Engineer: How does a small helical binder hold on to a surface that offers mostly methionine, leucine, alanine and glycine, with hydroxyls and the odd charge scattered among them? That is the problem at this site on succinate dehydrogenase from Alphaproteobacteria.

The target sequence is: MPVSRTKSLLAIATLALSGCVAGESMMQETTRSLARTAVNGAANHYLPGVNVSPYTDCVINNAQTGELMQLAQYASAGANGATQAWPVVRTIASRPEATQCLIQSLSATDLLKVGGASL

The starting minibinder is: SAVLRRLRSRYNFYSQIYRRLRRQWRRRGGGGEEAEEDERLMRLVRRAMRFFAREMRAVRAAERAAAA

Backbone model:
Amino acid sequence: MPVSRTKSLLAIATLALSGCVAGESMMQETTRSLARTAVNGAANHYLPGVNVSPYTDCVINNAQTGELMQLAQYASAGANGATQAWPVVRTIASRPEATQCLIQSLSATDLLKVGGASL
Amino acid sequence: SAVLRRLRSRYNFYSQIYRRLRRQWRRRGGGGEEAEEDERLMRLVRRAMRFFAREMRAVRAAERAAAA
């Protein structure tokens, strides 16, 4: 029985498991920061006058991983970034959990502006 | 290996974003609030790139040791 092969497979497996957890944490932190910039840009463009910070928080906290990765790519797309990000932002914001977050976090005036833009 | 391909894909994802951020930062002339945000994001993305580069080196070393 090749003990060295078994040890090597365990070492690779251990490294992969550690890298998987740390890699997911690194991706989440970095991708969320990039996605946040894209959502802020889209909200500033499409929701002028709204306090975008709580809006963005609700969107980011209710986004799926794939949506965060999509949004992250739009953080570096300049003026086009807001236009590209907006459909993804609206999809997220329309979810029950995100809508509840917005109702709890935004002023009545901001909620009216958001409701009009989401249509 | 599958592990290396996954790590390289993650590195390439952030590398592409980093290059776009750098181009955007250059267009803004390196000053102002928008350029400061670009610089912050570039630092974060570079940190992620360095992490995955280190992970790739570690996996390659382990695979070399397993082949010996």
């Amino acid at each position: 029985m090749p003990v060295s092969r078994t040890k090597s497979l365990l070492a690779i497996a251990t490294l992969a498991l550690s890298g998987c957890v740390a890699g997911e944490s690194m991706m989440q932190e970095t991708t969320r920061s990039l996605a946040r910039t894209a959502v802020n840009g889209a909200a500033n463009h499409y929701l002028p006058g709204v306090n975008v910070s709580p809006y963005t928080d609700c969107v980011i906290n209710n986004a799926q991983t794939g949506e965060l990765m999509q949004l992250a790519q739009y953080a570096s797309a300049g003026a086009n970034g807001a236009t590209q990000a907006w459909p993804v932002v609206r999809t997220i914001a329309s979810r029950p959990e995100a809508t509840q977050c917005l109702i709890q976090s935004l002023s009545a005036t901001d909620l009216l502006k958001v409701g009009g833009a989401s249509l | 290996s599958a592990v290396l391909r996954r790590l390289r894909s993650r590195y390439n994802f952030y590398s592409q974003i980093y290059r776009r951020l750098r181009r955007q930062w250059r267009r803004r002339g390196g000053g102002g609030e928008e350029a400061e945000e670009d610089e912050r994001l570039m630092r974060l993305v570079r940190r992620a790139m360095r992490f995955f580069a280190r992970e790739m080196r570690a996996v390659r070393a382990a695979e070399r040791a397993a082949a010996a």

Analyst: It has to cover nonpolar surface while leaving the polar groups access to partners or water. The starting design lays two helices against a mostly helical site. Every structure and change in binding discussed here comes from prediction, with nothing measured at the bench.

Engineer: What does the binder mutation Q24L do?

Analyst: It is expected to enhance affinity. The glutamine, on the first helix, hydrogen bonds to the backbone of target G78. Leucine gives that up and rests against target S76 and G78, while binder L41 loses touch with target S33. Nonpolar cover seems worth more here than an exposed hydrogen bond, and this becomes the working design.

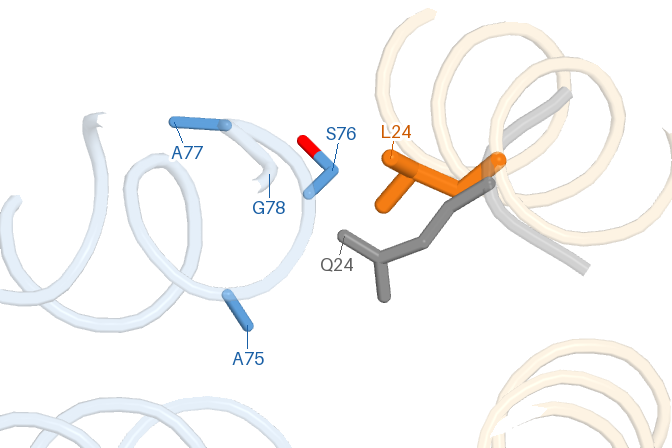
Q24L near target S76 and G78, with the old side chain gray, the new one orange and target residues blue. Dashes in these pictures mark polar contacts in a single prediction; the text follows the consensus of the predictions, so the two can differ.

Engineer: And L44E, on the second helix?

Analyst: That design ranks worse. Leucine lies against target T30, whereas glutamate hydrogen bonds to target S33, and binder F52 loses its contact with target M26. The new bond apparently does not repay the lost packing in this setting, so the mutation is set aside.

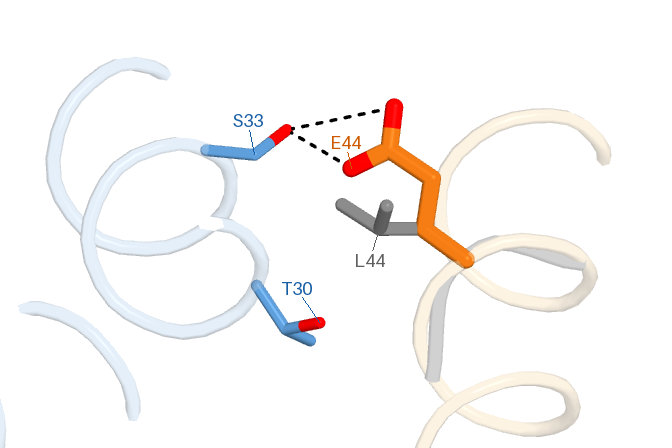
L44E with target T30 and S33.

Engineer: What about L21M+A48M?

Analyst: The modelled interface deteriorates. Binder M48 adds target M27 to the M26 and T30 that alanine already reaches, but M21 trades leucine's contact with target S76 for a glancing one with L34 and A75. Binder R20 and R28 gain backbone hydrogen bonds, while L24, E37 and F52 lose contacts. The longer side chains may shift the fit, though neither can be blamed alone.

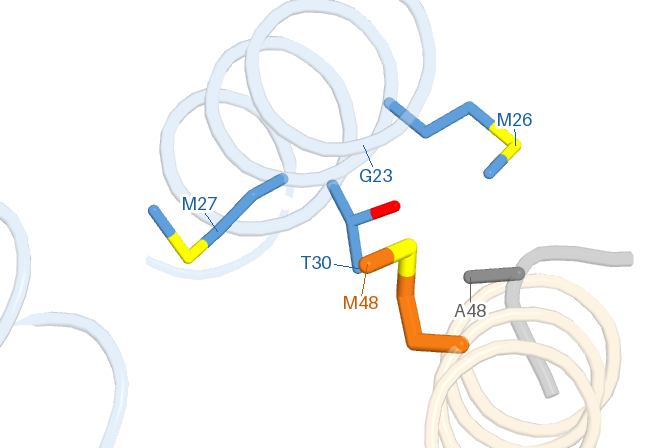
A48M among target G23, M26, M27 and T30.

Engineer: How does F52V fare?

Analyst: It is predicted to destabilize the complex. The phenylalanine spreads over target G23, M26 and M27, and valine only grazes M27. The salt bridge from binder R10 to target E24 also goes, along with some second-helix packing. Glycine leaves an open patch on a helix, which valine is probably too short to cover.

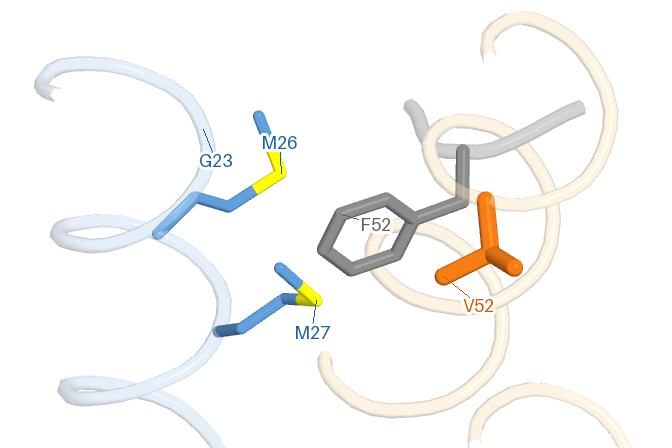
F52V facing target G23, M26 and M27.

Engineer: What happens with Y14A+R20Y?

Analyst: This ranks far worse, and the binder can no longer be placed reliably. In the working design, binder Y14 contacts target M27, T30 and L34 and hydrogen bonds to T31 and the M27 backbone, while R20 just brushes target Q73 and S76. Removing so central a ring is the likelier cause, but the mutations are not separated.

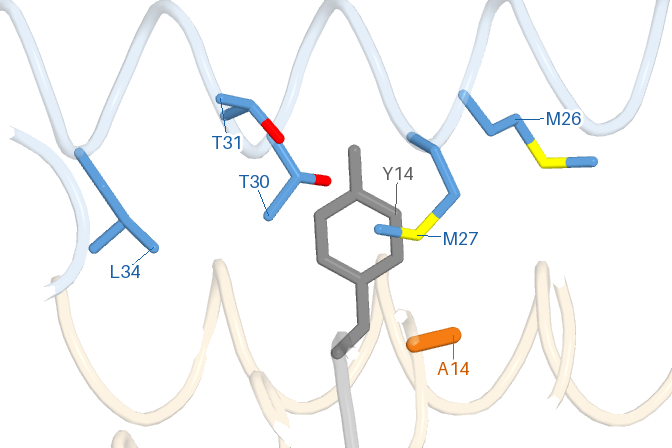
Y14A with target M27, T30, T31 and L34.

Engineer: And R10Y+L44E?

Analyst: The modelled interface improves, making this the working design. At binder position 10, tyrosine replaces the salt bridge to target E24 with a hydrogen bond, and lies against both E24 and M27. Binder E44 again leaves target T30 to bond with S33. Binder R40 also bonds to S33, and binder E37 and A66 gain packing with target T37 and I12, respectively.

Since L44E alone ranks worse, the tyrosine probably drives the gain, by itself or in concert with the glutamate. It offers a flat nonpolar face and a polar tip in one side chain.

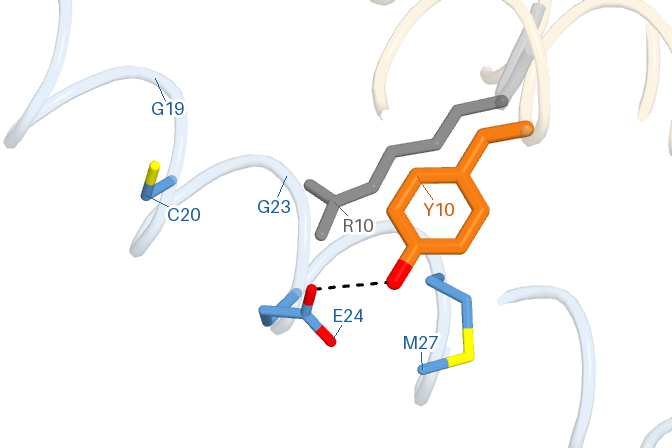
R10Y beside target E24 and M27.

Engineer: What comes of Y10F+R20L?

Analyst: It is expected to reduce affinity sharply, and no dependable bound arrangement emerges. Phenylalanine lacks the hydroxyl that bonds to target E24, and leucine replaces an arginine lying against target S76. Leaving the carboxylate without that partner could be costly, but so could losing the charge at binder position 20.

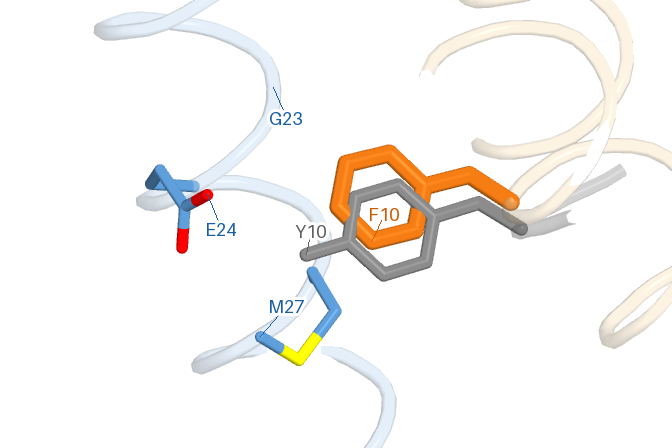
Y10F with target G23, E24 and M27.

Engineer: How about E37D+F52Y?

Analyst: That ranks much worse. Aspartate, a carbon shorter, fails to keep binder E37's hydrogen bond and packing with target T37. Binder Y52 still covers target G23 and M26 and adds hydrogen bonds to the G23 and M27 backbone, while binder R40 lets go of target S33. Lost reach or a hydroxyl pressed against a helix could be responsible. Either way, new hydrogen bonds do not guarantee a better design.

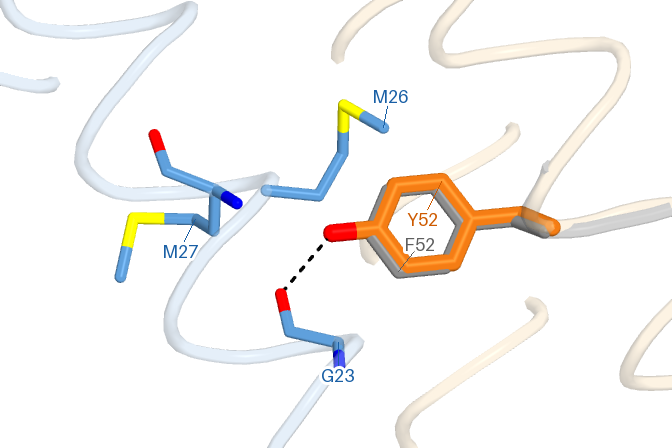
F52Y against target G23, M26 and M27.

Engineer: What does Y14F do?

Analyst: It is predicted to stabilize the complex and is carried forward. The ring stays against target M27, T30 and L34, giving up the hydrogen bonds to T31 and the M27 backbone. Binder F13 and F52 both gain contact with M27, though binder R40 loses its bond to target S33. A buried hydroxyl must repay the cost of shedding water, and this one perhaps does not. Without it, the rings seem to gather more closely around the methionine.

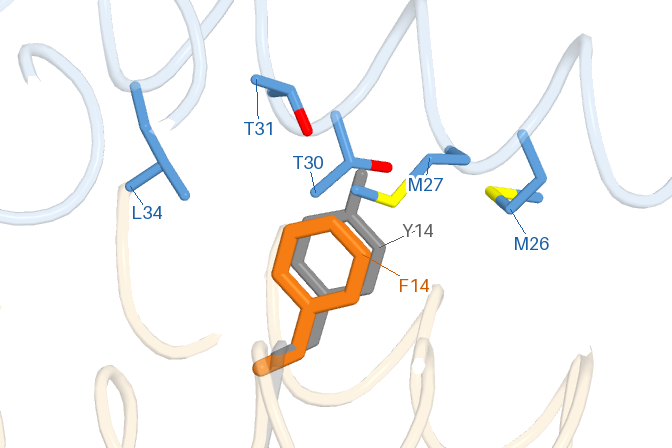
Y14F with target M27, T30, T31 and L34.

Engineer: And R20K?

Analyst: The ranking is about the same. Arginine rests on target S76, and lysine only skims it. That contact seems to matter little, at least while the side chain stays long and positive. The working design keeps arginine.

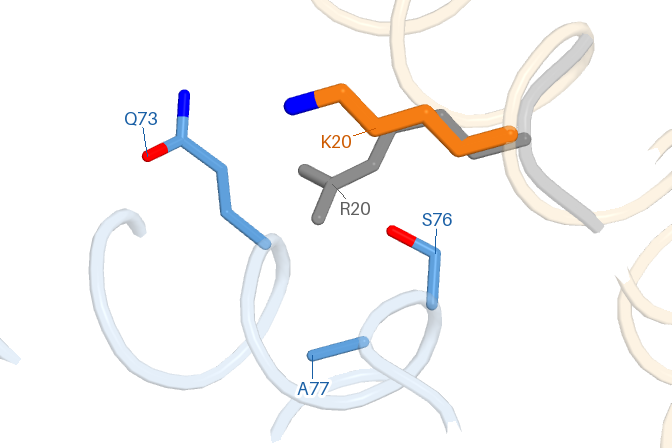
R20K near target Q73, S76 and A77.

Engineer: What about V45A?

Analyst: Predicted affinity is essentially unchanged. Valine touches target L34, alanine makes no lasting contact, and binder E37 loses its hydrogen bond to target T37. Binder F14 and other neighbours also cover L34, which may make the valine dispensable. With no gain, the mutation is not kept.

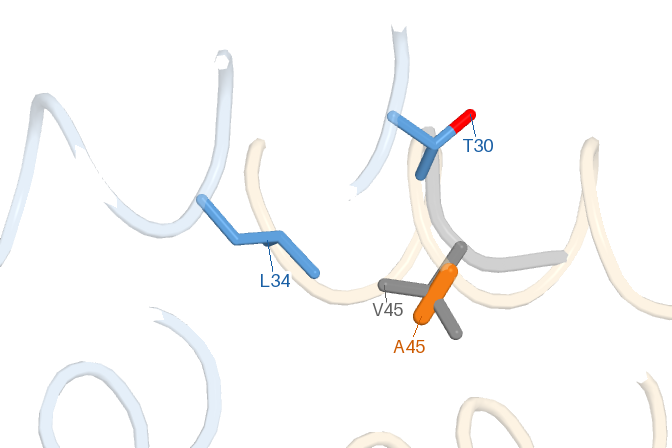
V45A with target T30 and L34.

Engineer: How does F14K+L24E turn out?

Analyst: The modelled interface deteriorates severely, leaving no trustworthy position for the binder. Both mutations put charge where there is nonpolar packing: binder F14 against target M27, T30 and L34, and binder L24 against target S76 and G78. Neither patch offers an opposite charge, so burial would plausibly be expensive, though each mutation's share is unknown.

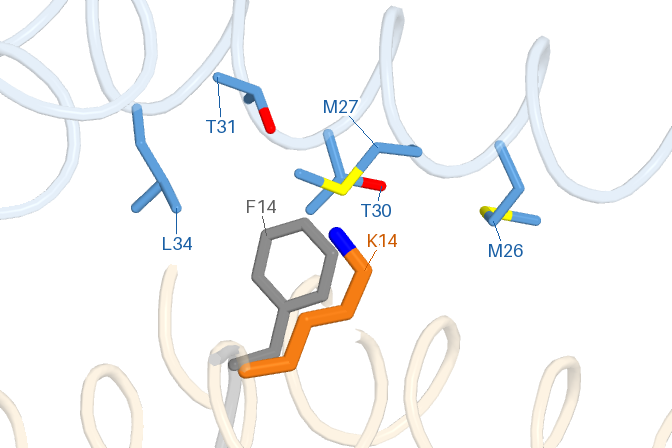
F14K, with the variant laid onto the earlier design's pose, near target M27, T30 and L34.

Engineer: And F13L?

Analyst: It ranks worse. Phenylalanine spans target M27, M69 and Q73, linking separate stretches of the chain, while leucine keeps only Q73. Binder I17 also loses target A72, and binder F51 loses target G23. Being hydrophobic seems insufficient here without the ring's breadth.

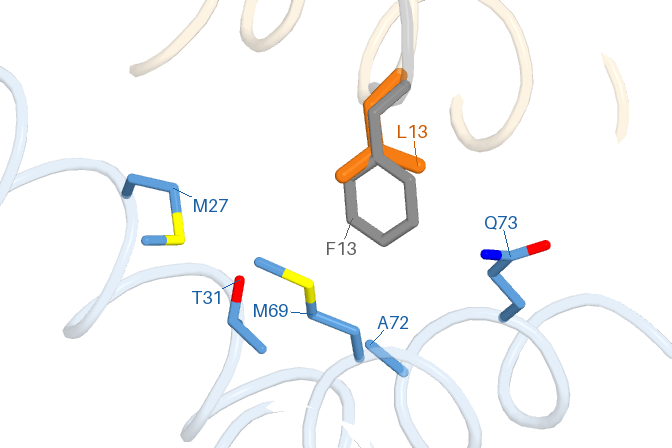
F13L among target M27, M69 and Q73.

Engineer: What is the result of L21N+E44A?

Analyst: It is predicted to destabilize the complex greatly. Asparagine still meets target S76, as leucine does, but alanine loses the hydrogen bond to target S33 and hardly reaches T30. Binder L24 comes away from target G78, while binder R20 gains a bond to the target Q73 backbone and binder W25 meets target L34. The binder may be settling differently, but these contacts do not fully explain so large a drop.

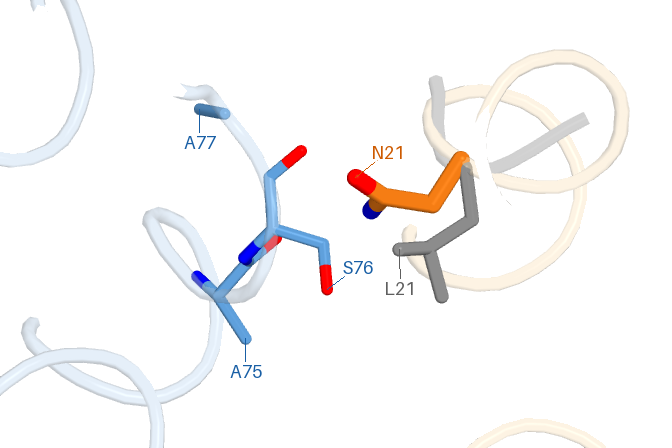
L21N beside target A75, S76 and A77.

Engineer: What about V3E+R20K?

Analyst: The modelled interface holds steady, so the working design stands. Valine and glutamate alike only graze target C20, and lysine again loosens the contact with target S76. Binder position 3 is probably exposed enough to tolerate a charge.

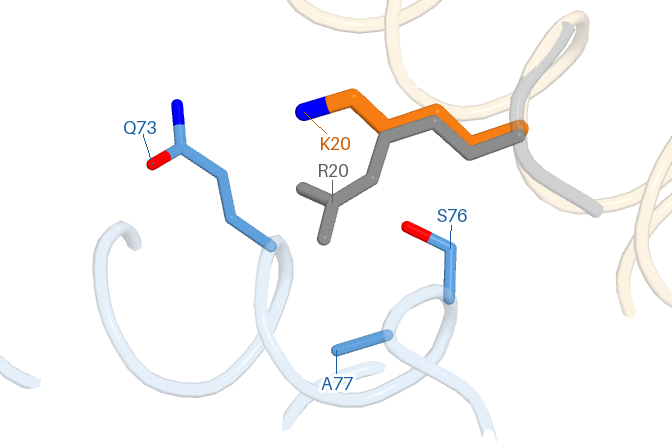
R20K with target Q73, S76 and A77.

Engineer: And R28N?

Analyst: It ranks about level and is not adopted. Arginine makes only a faint contact with target G78, and asparagine has no consistent partner. This end of the first helix appears to contribute little.

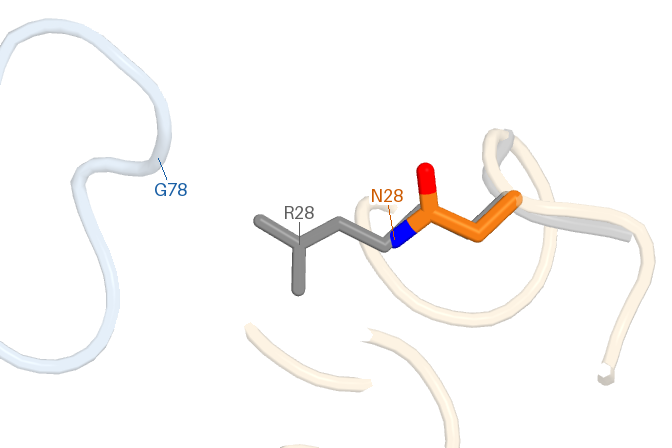
R28N near target G78.

Engineer: What does R20K+V45A give?

Analyst: No appreciable change in affinity is expected. This time lysine keeps arginine's contact with target S76, while alanine again loses target L34. Mutations that are neutral separately stay neutral together, and neither is kept.

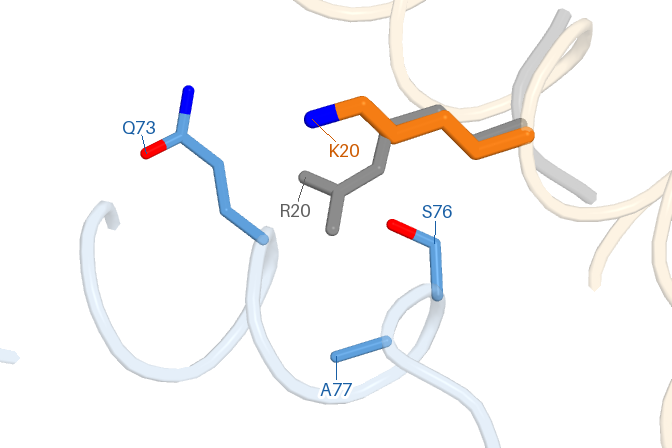
R20K alongside target Q73, S76 and A77.

Engineer: Which design is best overall?

Analyst: The one carrying R10Y+Y14F+Q24L+L44E. It ranks far better than the start, and its interface is predicted with confidence.

Its sequence is: SAVLRRLRSYYNFFSQIYRRLRRLWRRRGGGGEEAEEDERLMREVRRAMRFFAREMRAVRAAERAAAA

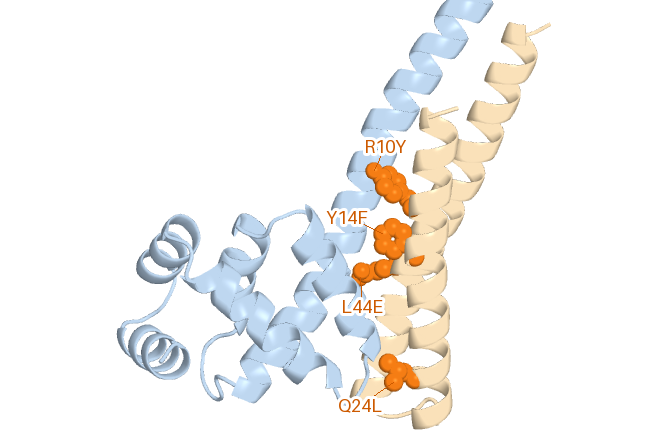
The final complex, with the target pale blue, the binder pale orange and side chains that differ from the start as orange spheres.

Engineer: So what does this target want from a binder?

Analyst: The predictions favor aromatic rings gathered around target M27. Binder F13 bridges to target M69 and Q73, F14 extends to T30 and L34, and F52 covers G23 and M26. Smaller aliphatic residues at 13 or 52 rank worse, and position 14 prefers phenylalanine to tyrosine. At binder position 10, tyrosine appears to suit the boundary, covering target M27 while bonding to E24.

Near target S76 and G78, the predictions favor leucine at binder position 24, and the best design retains leucine at 21. Along the second helix, binder E37 and R40 bond to target T37 and binder E44 to target S33, although that last glutamate ranks better only in the company of Y10. Binder positions 3, 20, 28 and 45 tolerate some substitution, but both designs with an uncharged residue at 20 fare badly, each with another mutation present.

The modelled results argue against shrinking the central rings, placing charge on the nonpolar patches, or adding bulk and hydrogen bonds at the expense of existing packing.